Fitting a minibinder to an OST-HTH/LOTUS domain

How does a small protein grip a surface that mixes hydrocarbon, exposed backbone and charge? This site, on an OST-HTH/LOTUS domain-containing protein from Sphingomonadaceae, offers a glycine-bearing helix, several leucines and a lysine. A binder must cover the greasy parts while finding partners for the polar groups it buries. All structures and binding effects here come from computation, not measurement.

Target: MKKPPTAAVPLIRTALAQLDDLDSWHSLGAVGSRLNVLLSDFDPRTYGCSKLLSLIEKSGAFNVRRDDLRVYIRPKKD

Starting binder, 89 residues: PSLKERLLARVQKAQEEAFQLLYLEVEKETEEMKEVEREIAEDIKEFQELIKEIENSGGEDLEKFAKRFEEIAEKFAKRYKRFVELLSQ

Modelled complex:
Amino acid sequence: MKKPPTAAVPLIRTALAQLDDLDSWHSLGAVGSRLNVLLSDFDPRTYGCSKLLSLIEKSGAFNVRRDDLRVYIRPKKD
Amino acid sequence: PSLKERLLARVQKAQEEAFQLLYLEVEKETEEMKEVEREIAEDIKEFQELIKEIENSGGEDLEKFAKRFEEIAEKFAKRYKRFVELLSQ
């Protein structure tokens, strides 16, 4: 049974915190690399998504900024 | 930073670039695109193996590691170009 995208939020937030400043914009690639360190078998398909960007967007917990192929992510502020 | 630390940062940066491509949304997952994605995933594994070797070294063999990095990076640059070409089709 696949997990909902929101279930990935704590893991993604942990990855962002380990990249230094949780509230800064971080590249998708840096987040992906850190996730792989935290969980070597990390796979967006566990959450019903084929790609990390789709997972981040469907989770609803992150702002996304895009400049061509460069994608940056930071947590939404409540 | 030391020569070891600078080389490690370069390899890590290249690996991040590879993850960036691997994790973008792709509208058309053609067989050609899937093959490039598999090749990028292999480059990521090669970068990771090199990162581990550099981290475990005492600073010897940096020339060997730098040459290995350039070999992997050259392959990845070709995949990067192919990925961009396929996106524009």
């Amino acid at each position: 049974m696949k997990k909902p995208p929101t279930a990935a939020v704590p893991l993604i937030r942990t990855a962002l915190a380990q990249l230094d400043d949780l509230d800064s914009w971080h590249s998708l690639g840096a987040v992906g690399s850190r996730l792989n360190v935290l969980l070597s078998d990390f796979d967006p398909r566990t959450y019903g998504c084929s790609k990390l960007l789709s997972l981040i967007e469907k989770s609803g917990a992150f702002n996304v900024r895009r400049d061509d192929l460069r994608v940056y992510i930071r947590p939404k502020k409540d | 930073p030391s020569l070891k630390e600078r080389l490690l940062a370069r390899v890590q940066k290249a690996q991040e670039e590879a993850f960036q491509l691997l994790y973008l949304e792709v509208e058309k997952e053609t067989e050609e695109m899937k093959e490039v994605e598999r090749e990028i995933a292999e480059d990521i594994k090669e970068f990771q193996e090199l990162i581990k070797e550099i981290e475990n070294s005492g600073g010897e063999d940096l020339e060997k590691f730098a040459k290995r990095f350039e070999e992997i990076a050259e392959k990845f640059a070709k995949r990067y170009k192919r990925f961009v070409e396929l996106l524009s089709q």

Every edit is in the binder, and residues belong to the binder unless assigned to the target. Each mutant is made from the best design so far and compared with it, beginning with the starting binder.

1. Problem: Is E16T/E37W a gain or a loss for binding? Solution: A large predicted loss. Glu16, in the first helix, rests on target Gly29 and Ala30, while Glu37, in the second, forms a salt bridge with target Lys51. Tryptophan cannot supply that charge, but the mutant has no reliable modelled placement, so the cause stays open.

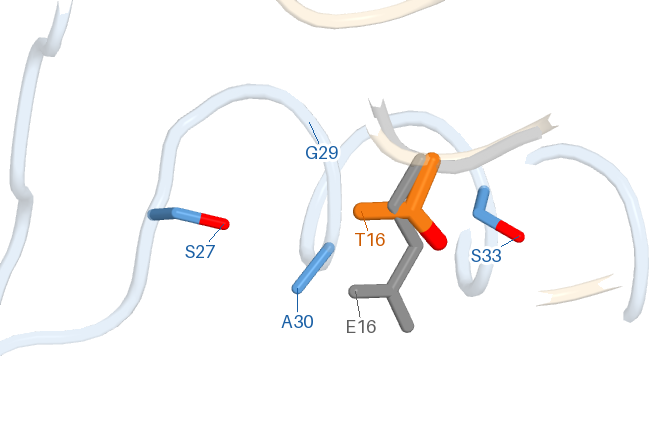
E16T near target Gly29, Ala30 and Ser33, with the old side chain gray, the new one orange and target residues blue. The close-ups each come from a single predicted structure, whose polar contacts are dashed; the discussion ignores those that don't recur across predictions.

2. Problem: Would a colleague be right that Y23F/E25Q binds more poorly? Solution: Yes, far more poorly, by prediction. Tyr23, ending the first helix, nestles among target Leu28, Gly32, Pro44 and Leu52. Glu25, in the following loop, lies against target Leu53 and hydrogen-bonds to target Ser54. The edits remove a hydroxyl and a charge, but the mutant's position is too uncertain to show which matters.

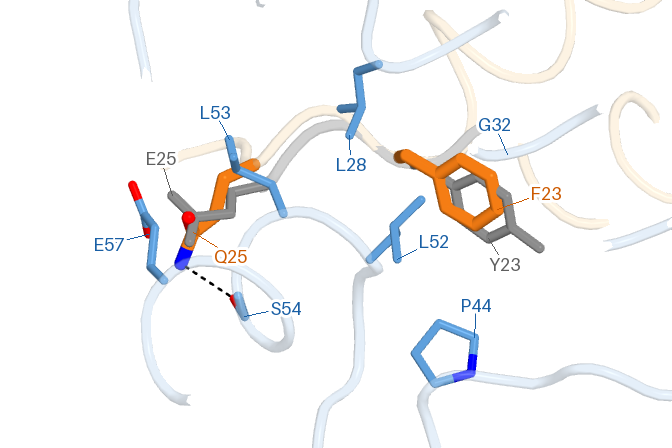
Y23F/E25Q with target Leu28, Pro44, Leu52, Leu53 and Ser54.

3. Problem: How does Q20D/E29W stack up? Solution: Far behind in predicted binding. Gln20, in the first helix, hydrogen-bonds to the backbone of target Leu28, Gly29 and Leu69; the shorter Asp20 reaches only Gly29. In the loop, Trp29 merely leans on target Lys51, where Glu29 makes a salt bridge. Tyr23 also loses its backbone hydrogen bond with target Leu53. Either edit could be responsible.

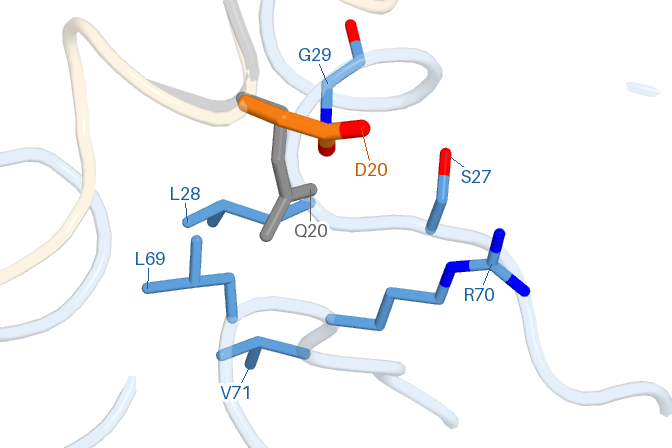
Q20D beside target Leu28, Gly29 and Leu69.

4. Problem: Is E16Q/Y23L worth keeping? Solution: No, predicted binding declines sharply. Gln16 preserves the packing of Glu16. Leu23 touches target Leu28 and Leu52 but misses target Gly32 and Pro44, and Glu25 slips off target Leu53. Leucine probably spans this hollow less well than a flat ring, though the lost charge at 16 may contribute.

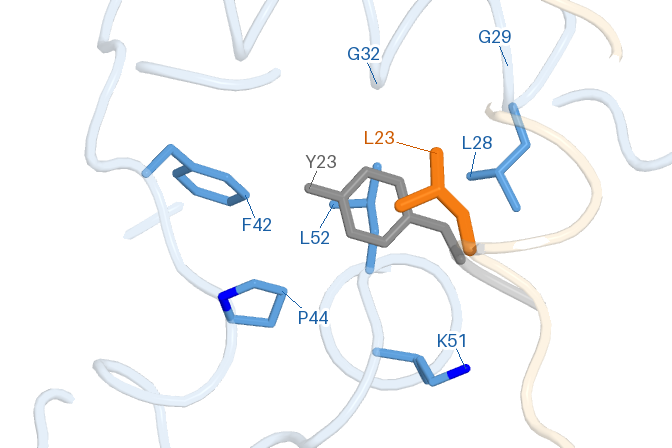
Y23L among target Leu28, Gly32, Pro44 and Leu52.

5. Problem: How is binding affected by Q20I/Y80I? Solution: Very negatively, in the prediction. Ile20 sits against target Gly29, without glutamine's hydrogen bonds. In the third helix, Tyr80 grazes target Leu69, whereas Ile80 makes no lasting contact. The backbone bond between Tyr23 and target Leu53 disappears again, so a branched side chain at 20 may unsettle the helix end.

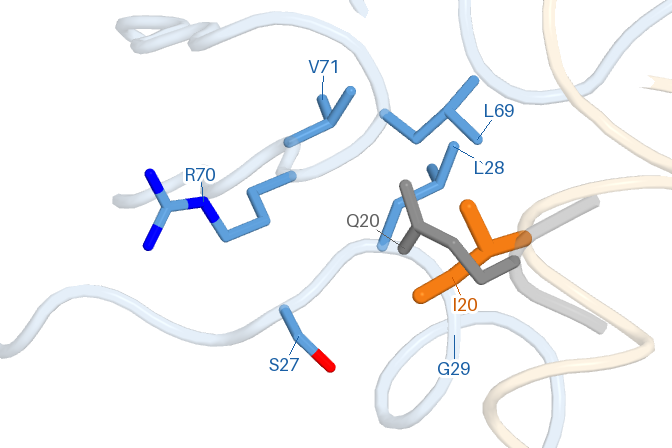
Q20I beside target Leu28, Gly29 and Leu69.

6. Problem: What is the verdict on E16Q/Y23Q? Solution: Predicted to be highly detrimental. No dependable arrangement emerges for the complex. A flexible, polar Gln23 plausibly replaces the ring poorly between target Leu28, Pro44 and Leu52, but its effect cannot be separated from that of Gln16.

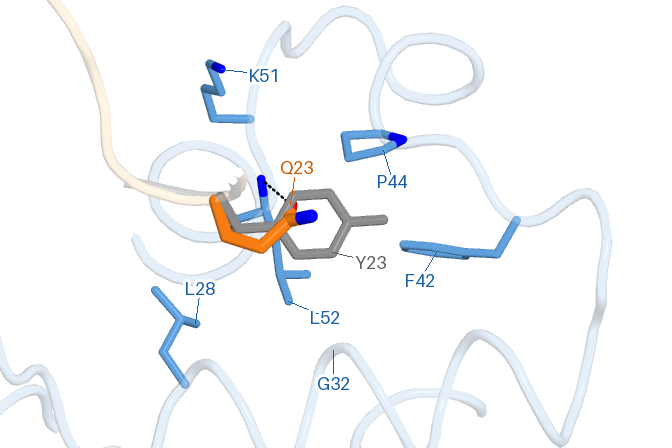
Y23Q among target Leu28, Gly32, Pro44 and Leu52.

7. Problem: Does Y23L/L87V gain or lose binding? Solution: It is expected to lose heavily. Leu23 keeps the backbone bond with target Leu53, yet again misses target Gly32 and Pro44, and Glu25 again leaves Leu53. Val87, in the third helix, gives up leucine's faint touch on target Leu69. Similar damage with different companion edits casts suspicion on Leu23.

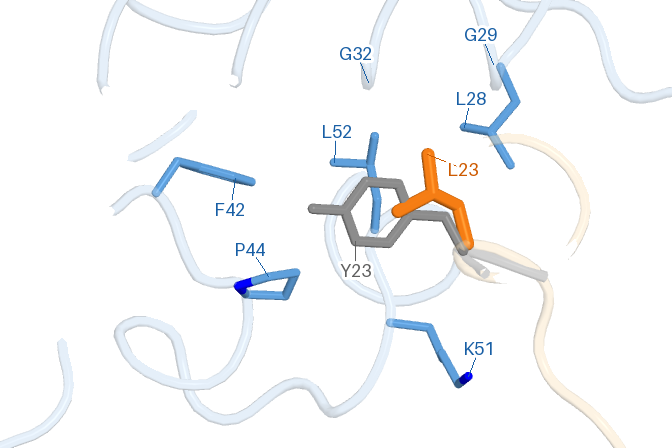
Y23L with target Leu28, Gly32, Pro44 and Leu52.

8. Problem: Would a colleague be right that S88H binds more poorly? Solution: No, it is predicted to bind more strongly. Ser88, near the end of the third helix, has no stable target contact, while the longer His88 hydrogen-bonds to target Asp68. Leu21 and Tyr80 also settle on target Leu69, and Leu24 on target Arg66. The gain may come from this broader packing as much as from the new bond. S88H is carried forward.

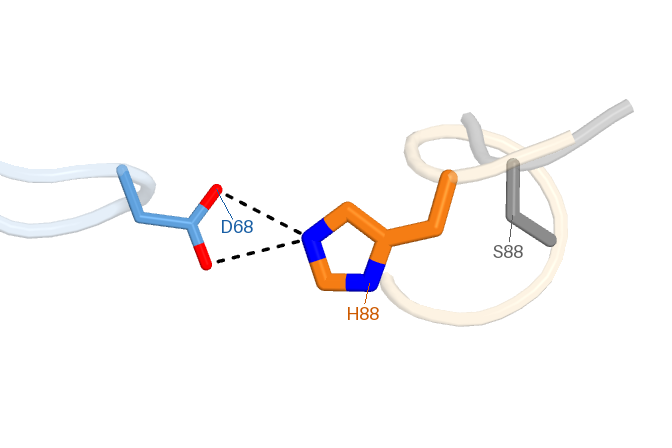
S88H beside target Asp68.

9. Problem: How does Q15N/E25L stack up? Solution: Far behind, as modelled. Asn15, like Gln15 in the first helix, only brushes target Ser33. Leu25 stays on target Leu53 but cannot hydrogen-bond to target Ser54. Gln48 gains a bond to target Asn36, but Tyr23 loses its backbone bond, and Leu21 and Tyr80 leave target Leu69. The loop edit seems the likelier cause.

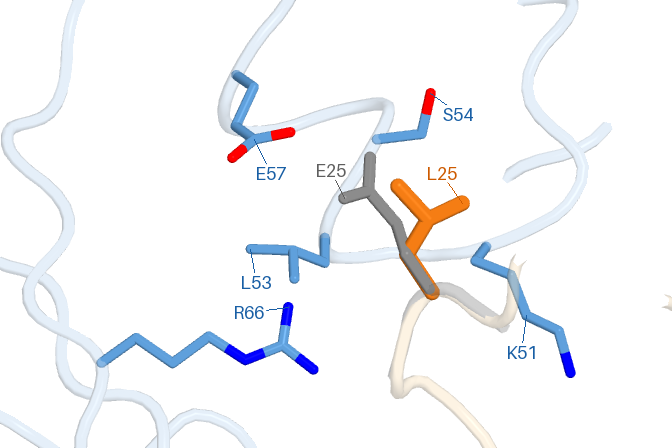
E25L near target Leu53, Ser54 and Glu57.

10. Problem: Is A14Y/Q48N worth keeping? Solution: Yes, predicted binding improves. Position 14, in the first helix, stays clear of the target with either residue. In the second helix, Asn48 forms an amide hydrogen bond with target Asn36 that Gln48 lacks in the best design so far. This may help, although Leu21 leaves target Leu69 and Leu22 loses its backbone bond to target Lys51. Neither edit is tested alone, and both are carried forward.

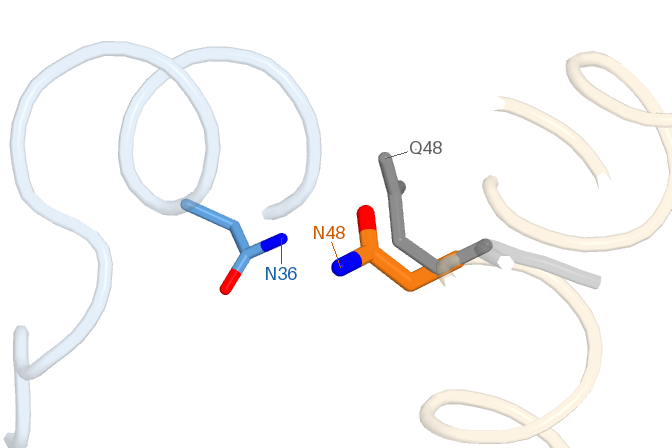
Q48N beside target Asn36.

11. Problem: How is binding affected by F19Y/F83H? Solution: Negatively, by prediction. Tyr19, in the first helix, covers target Gly29, Gly32, Ser33 and Asn36 just as Phe19 does. His83, in the third helix, abandons phenylalanine's packing on target Leu69, as does Leu87. Leu24 loses its hold on target Lys51 and Arg66. New bonds from Leu22 to target Lys51 and Tyr23 to target Asn36 apparently cannot offset the thinner hydrophobic cover.

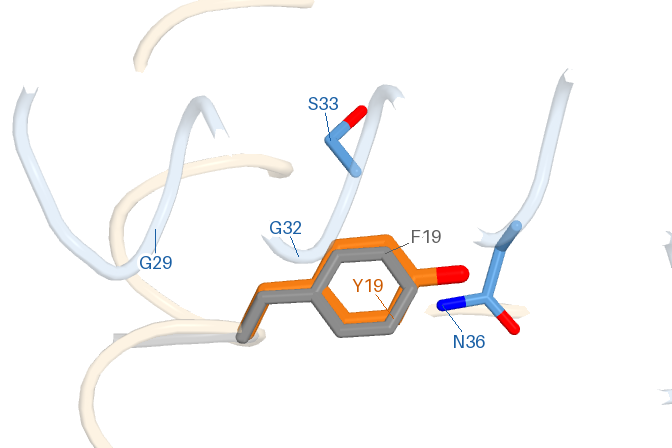
F19Y over target Gly29, Gly32, Ser33 and Asn36.

12. Problem: What is the verdict on Q20Y/Y23V? Solution: Strongly detrimental in the calculation, which yields no trustworthy placement. Tyr20 may crowd the target backbone that Gln20 bonds to, and Val23 may underfill the ring's hollow, but both explanations are conjecture.

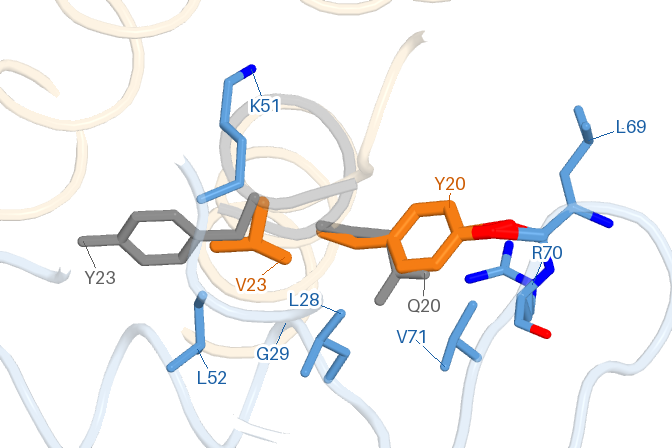
Q20Y/Y23V with target Leu28, Gly29, Leu52 and Leu69.

13. Problem: Is E25L a gain or a loss? Solution: A large predicted loss. Leu25 packs against target Lys51 and Leu53 but forfeits the bond to target Ser54. Leu22 and Tyr23 gain contact with target Lys51, while Leu24 and Phe83 leave target Leu69 and His88 releases target Asp68. This lone edit suggests that glutamate's polar anchoring outweighs any repulsion from nearby target Glu57.

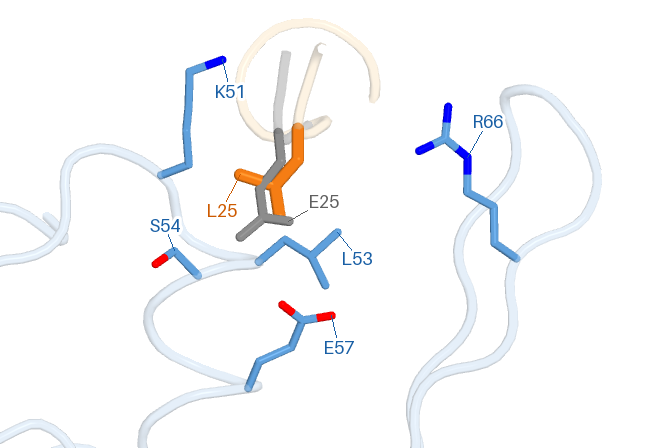
E25L near target Lys51, Leu53, Ser54 and Glu57.

14. Problem: Would a colleague be right that L24F binds more poorly? Solution: Yes, predicted binding is much weaker. Leu24, in the loop, fits against target Arg66 and Leu69. Phe24 keeps Leu69 and the backbone bond to target Lys51, but trades Arg66 for target Val71. Phe83 leaves target Leu69, and His88 loses target Asp68, suggesting that the larger ring displaces the third helix.

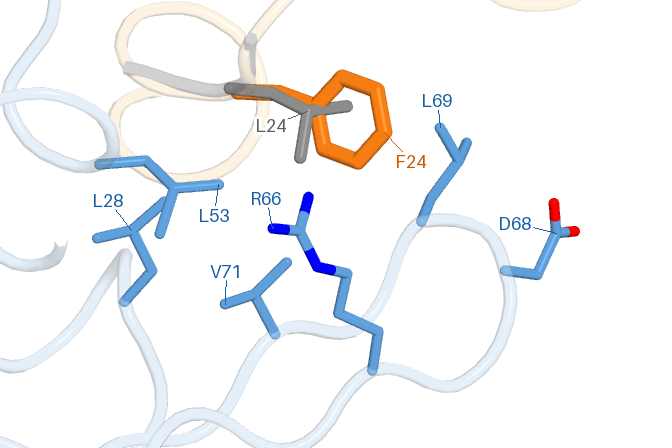
L24F among target Arg66, Leu69 and Val71.

15. Problem: How does Y23W/E25G stack up? Solution: Behind, in predicted binding. Trp23 retains most of tyrosine's contacts, exchanging target Gly32 for target Lys51. Gly25 has no side chain to offer target Leu53 or Ser54. Leu24 loses its backbone bond, and Phe83 leaves target Leu69. Removing glutamate could explain the decline, so tryptophan's own effect is unresolved.

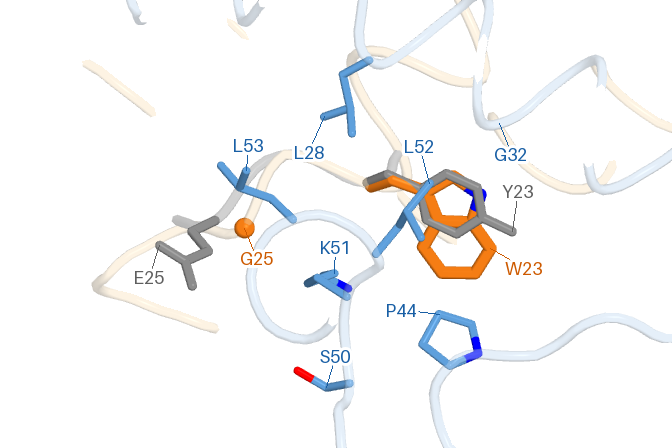
Y23W/E25G with target Leu28, Pro44, Lys51, Leu52 and Leu53.

16. Problem: Is F19Y/Q20G worth keeping? Solution: Yes, binding is expected to improve. Tyr19 preserves the ring's packing, while Gly20 surrenders glutamine's hydrogen bonds and just skims target Leu28 and Gly29. Gln12 now bonds to target Ser33, Leu22 to target Lys51, and Tyr23 to target Asn36. Glu17 loses a salt bridge with target Arg70, and His88 its bond to target Asp68. Glycine may let the helix settle better, though neither edit earns sole credit. Both are carried forward.

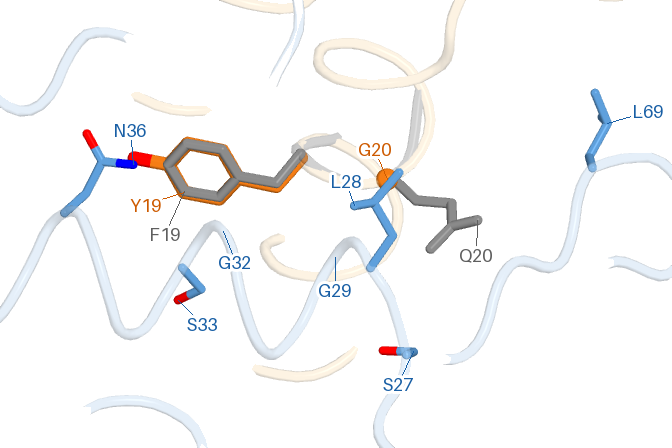
F19Y/Q20G along target Leu28, Gly29, Gly32, Ser33 and Asn36.

17. Problem: How is binding affected by Y23H/L87F? Solution: Hardly at all, by prediction. His23 keeps target Pro44, Leu52 and the Leu53 backbone bond, and adds a bond to the Leu52 backbone, but loses target Leu28, Gly32 and Asn36. Phe87 packs on target Leu69 as leucine does, joined by Val84. Glu25 gains a salt bridge with target Arg66, while Gln12 and Tyr19 withdraw from target Ser33. These trades seem to cancel, and the edits are not kept.

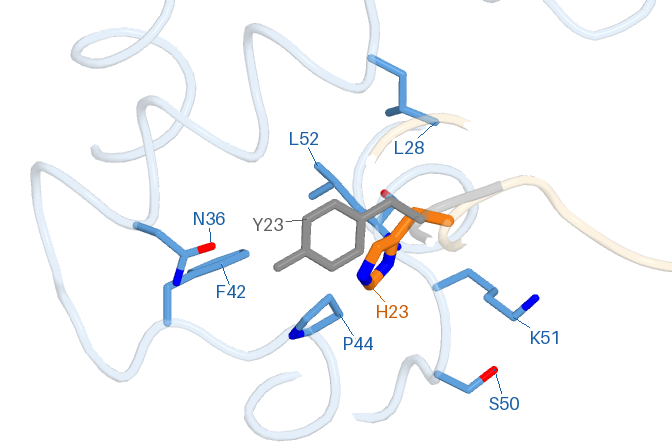
Y23H among target Leu28, Asn36, Pro44 and Leu52.

18. Problem: What is the verdict on Y23F/E37Q? Solution: Severely detrimental to predicted binding. Phe23 retains the ring's packing but has no hydroxyl for target Asn36, which bonds to Tyr19 instead. Gln37 reduces the salt bridge with target Lys51 to a hydrogen bond. Glu25 shifts from target Ser54 toward target Lys51 and Arg66, and Leu24 loses its backbone bond. Either missing polar feature could be responsible.

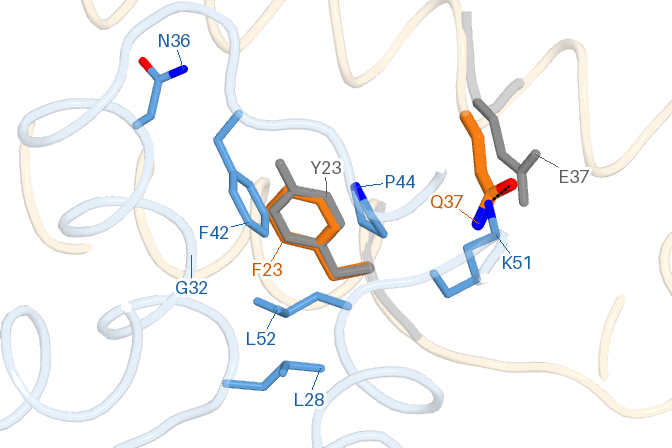
Y23F/E37Q with target Leu28, Asn36, Pro44, Lys51 and Leu52.

The best design overall is mutant 16, carrying A14Y/F19Y/Q20G/Q48N/S88H. It is predicted to bind far better than the start, with a confidently modelled interface, although the bonds first made by Asn48 and His88 are no longer among its contacts.

Final binder: PSLKERLLARVQKYQEEAYGLLYLEVEKETEEMKEVEREIAEDIKEFNELIKEIENSGGEDLEKFAKRFEEIAEKFAKRYKRFVELLHQ

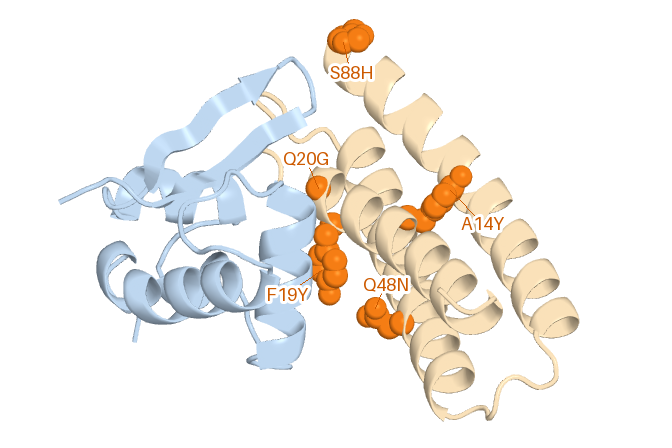
The whole final complex, with the target pale blue, the binder pale orange and side chains that differ from the start as orange spheres.

What does this target want? The predictions favor an aromatic ring at 19 across the target's Gly29–Asn36 stretch, with glycine at 20 when that ring is tyrosine. At 23 they favor a ring with a polar group, reaching target Pro44 and Leu52 while its backbone pairs with target Leu53. Tyrosine serves, and histidine holds level alongside Phe87. They also favor leucine at 24, glutamate at 25 for target Ser54, acids at 29 and 37 around target Lys51, and hydrophobic side chains at 80, 83 and 87 near target Leu69. Glu16 packs on the target helix throughout the best designs.

The clearest things to avoid are Phe24 and Leu25, each damaging alone in the predictions. Evidence from paired edits also argues against non-aromatic residues or phenylalanine at 23, aspartate, isoleucine or tyrosine at 20, histidine at 83, and removing the acids beside target Lys51.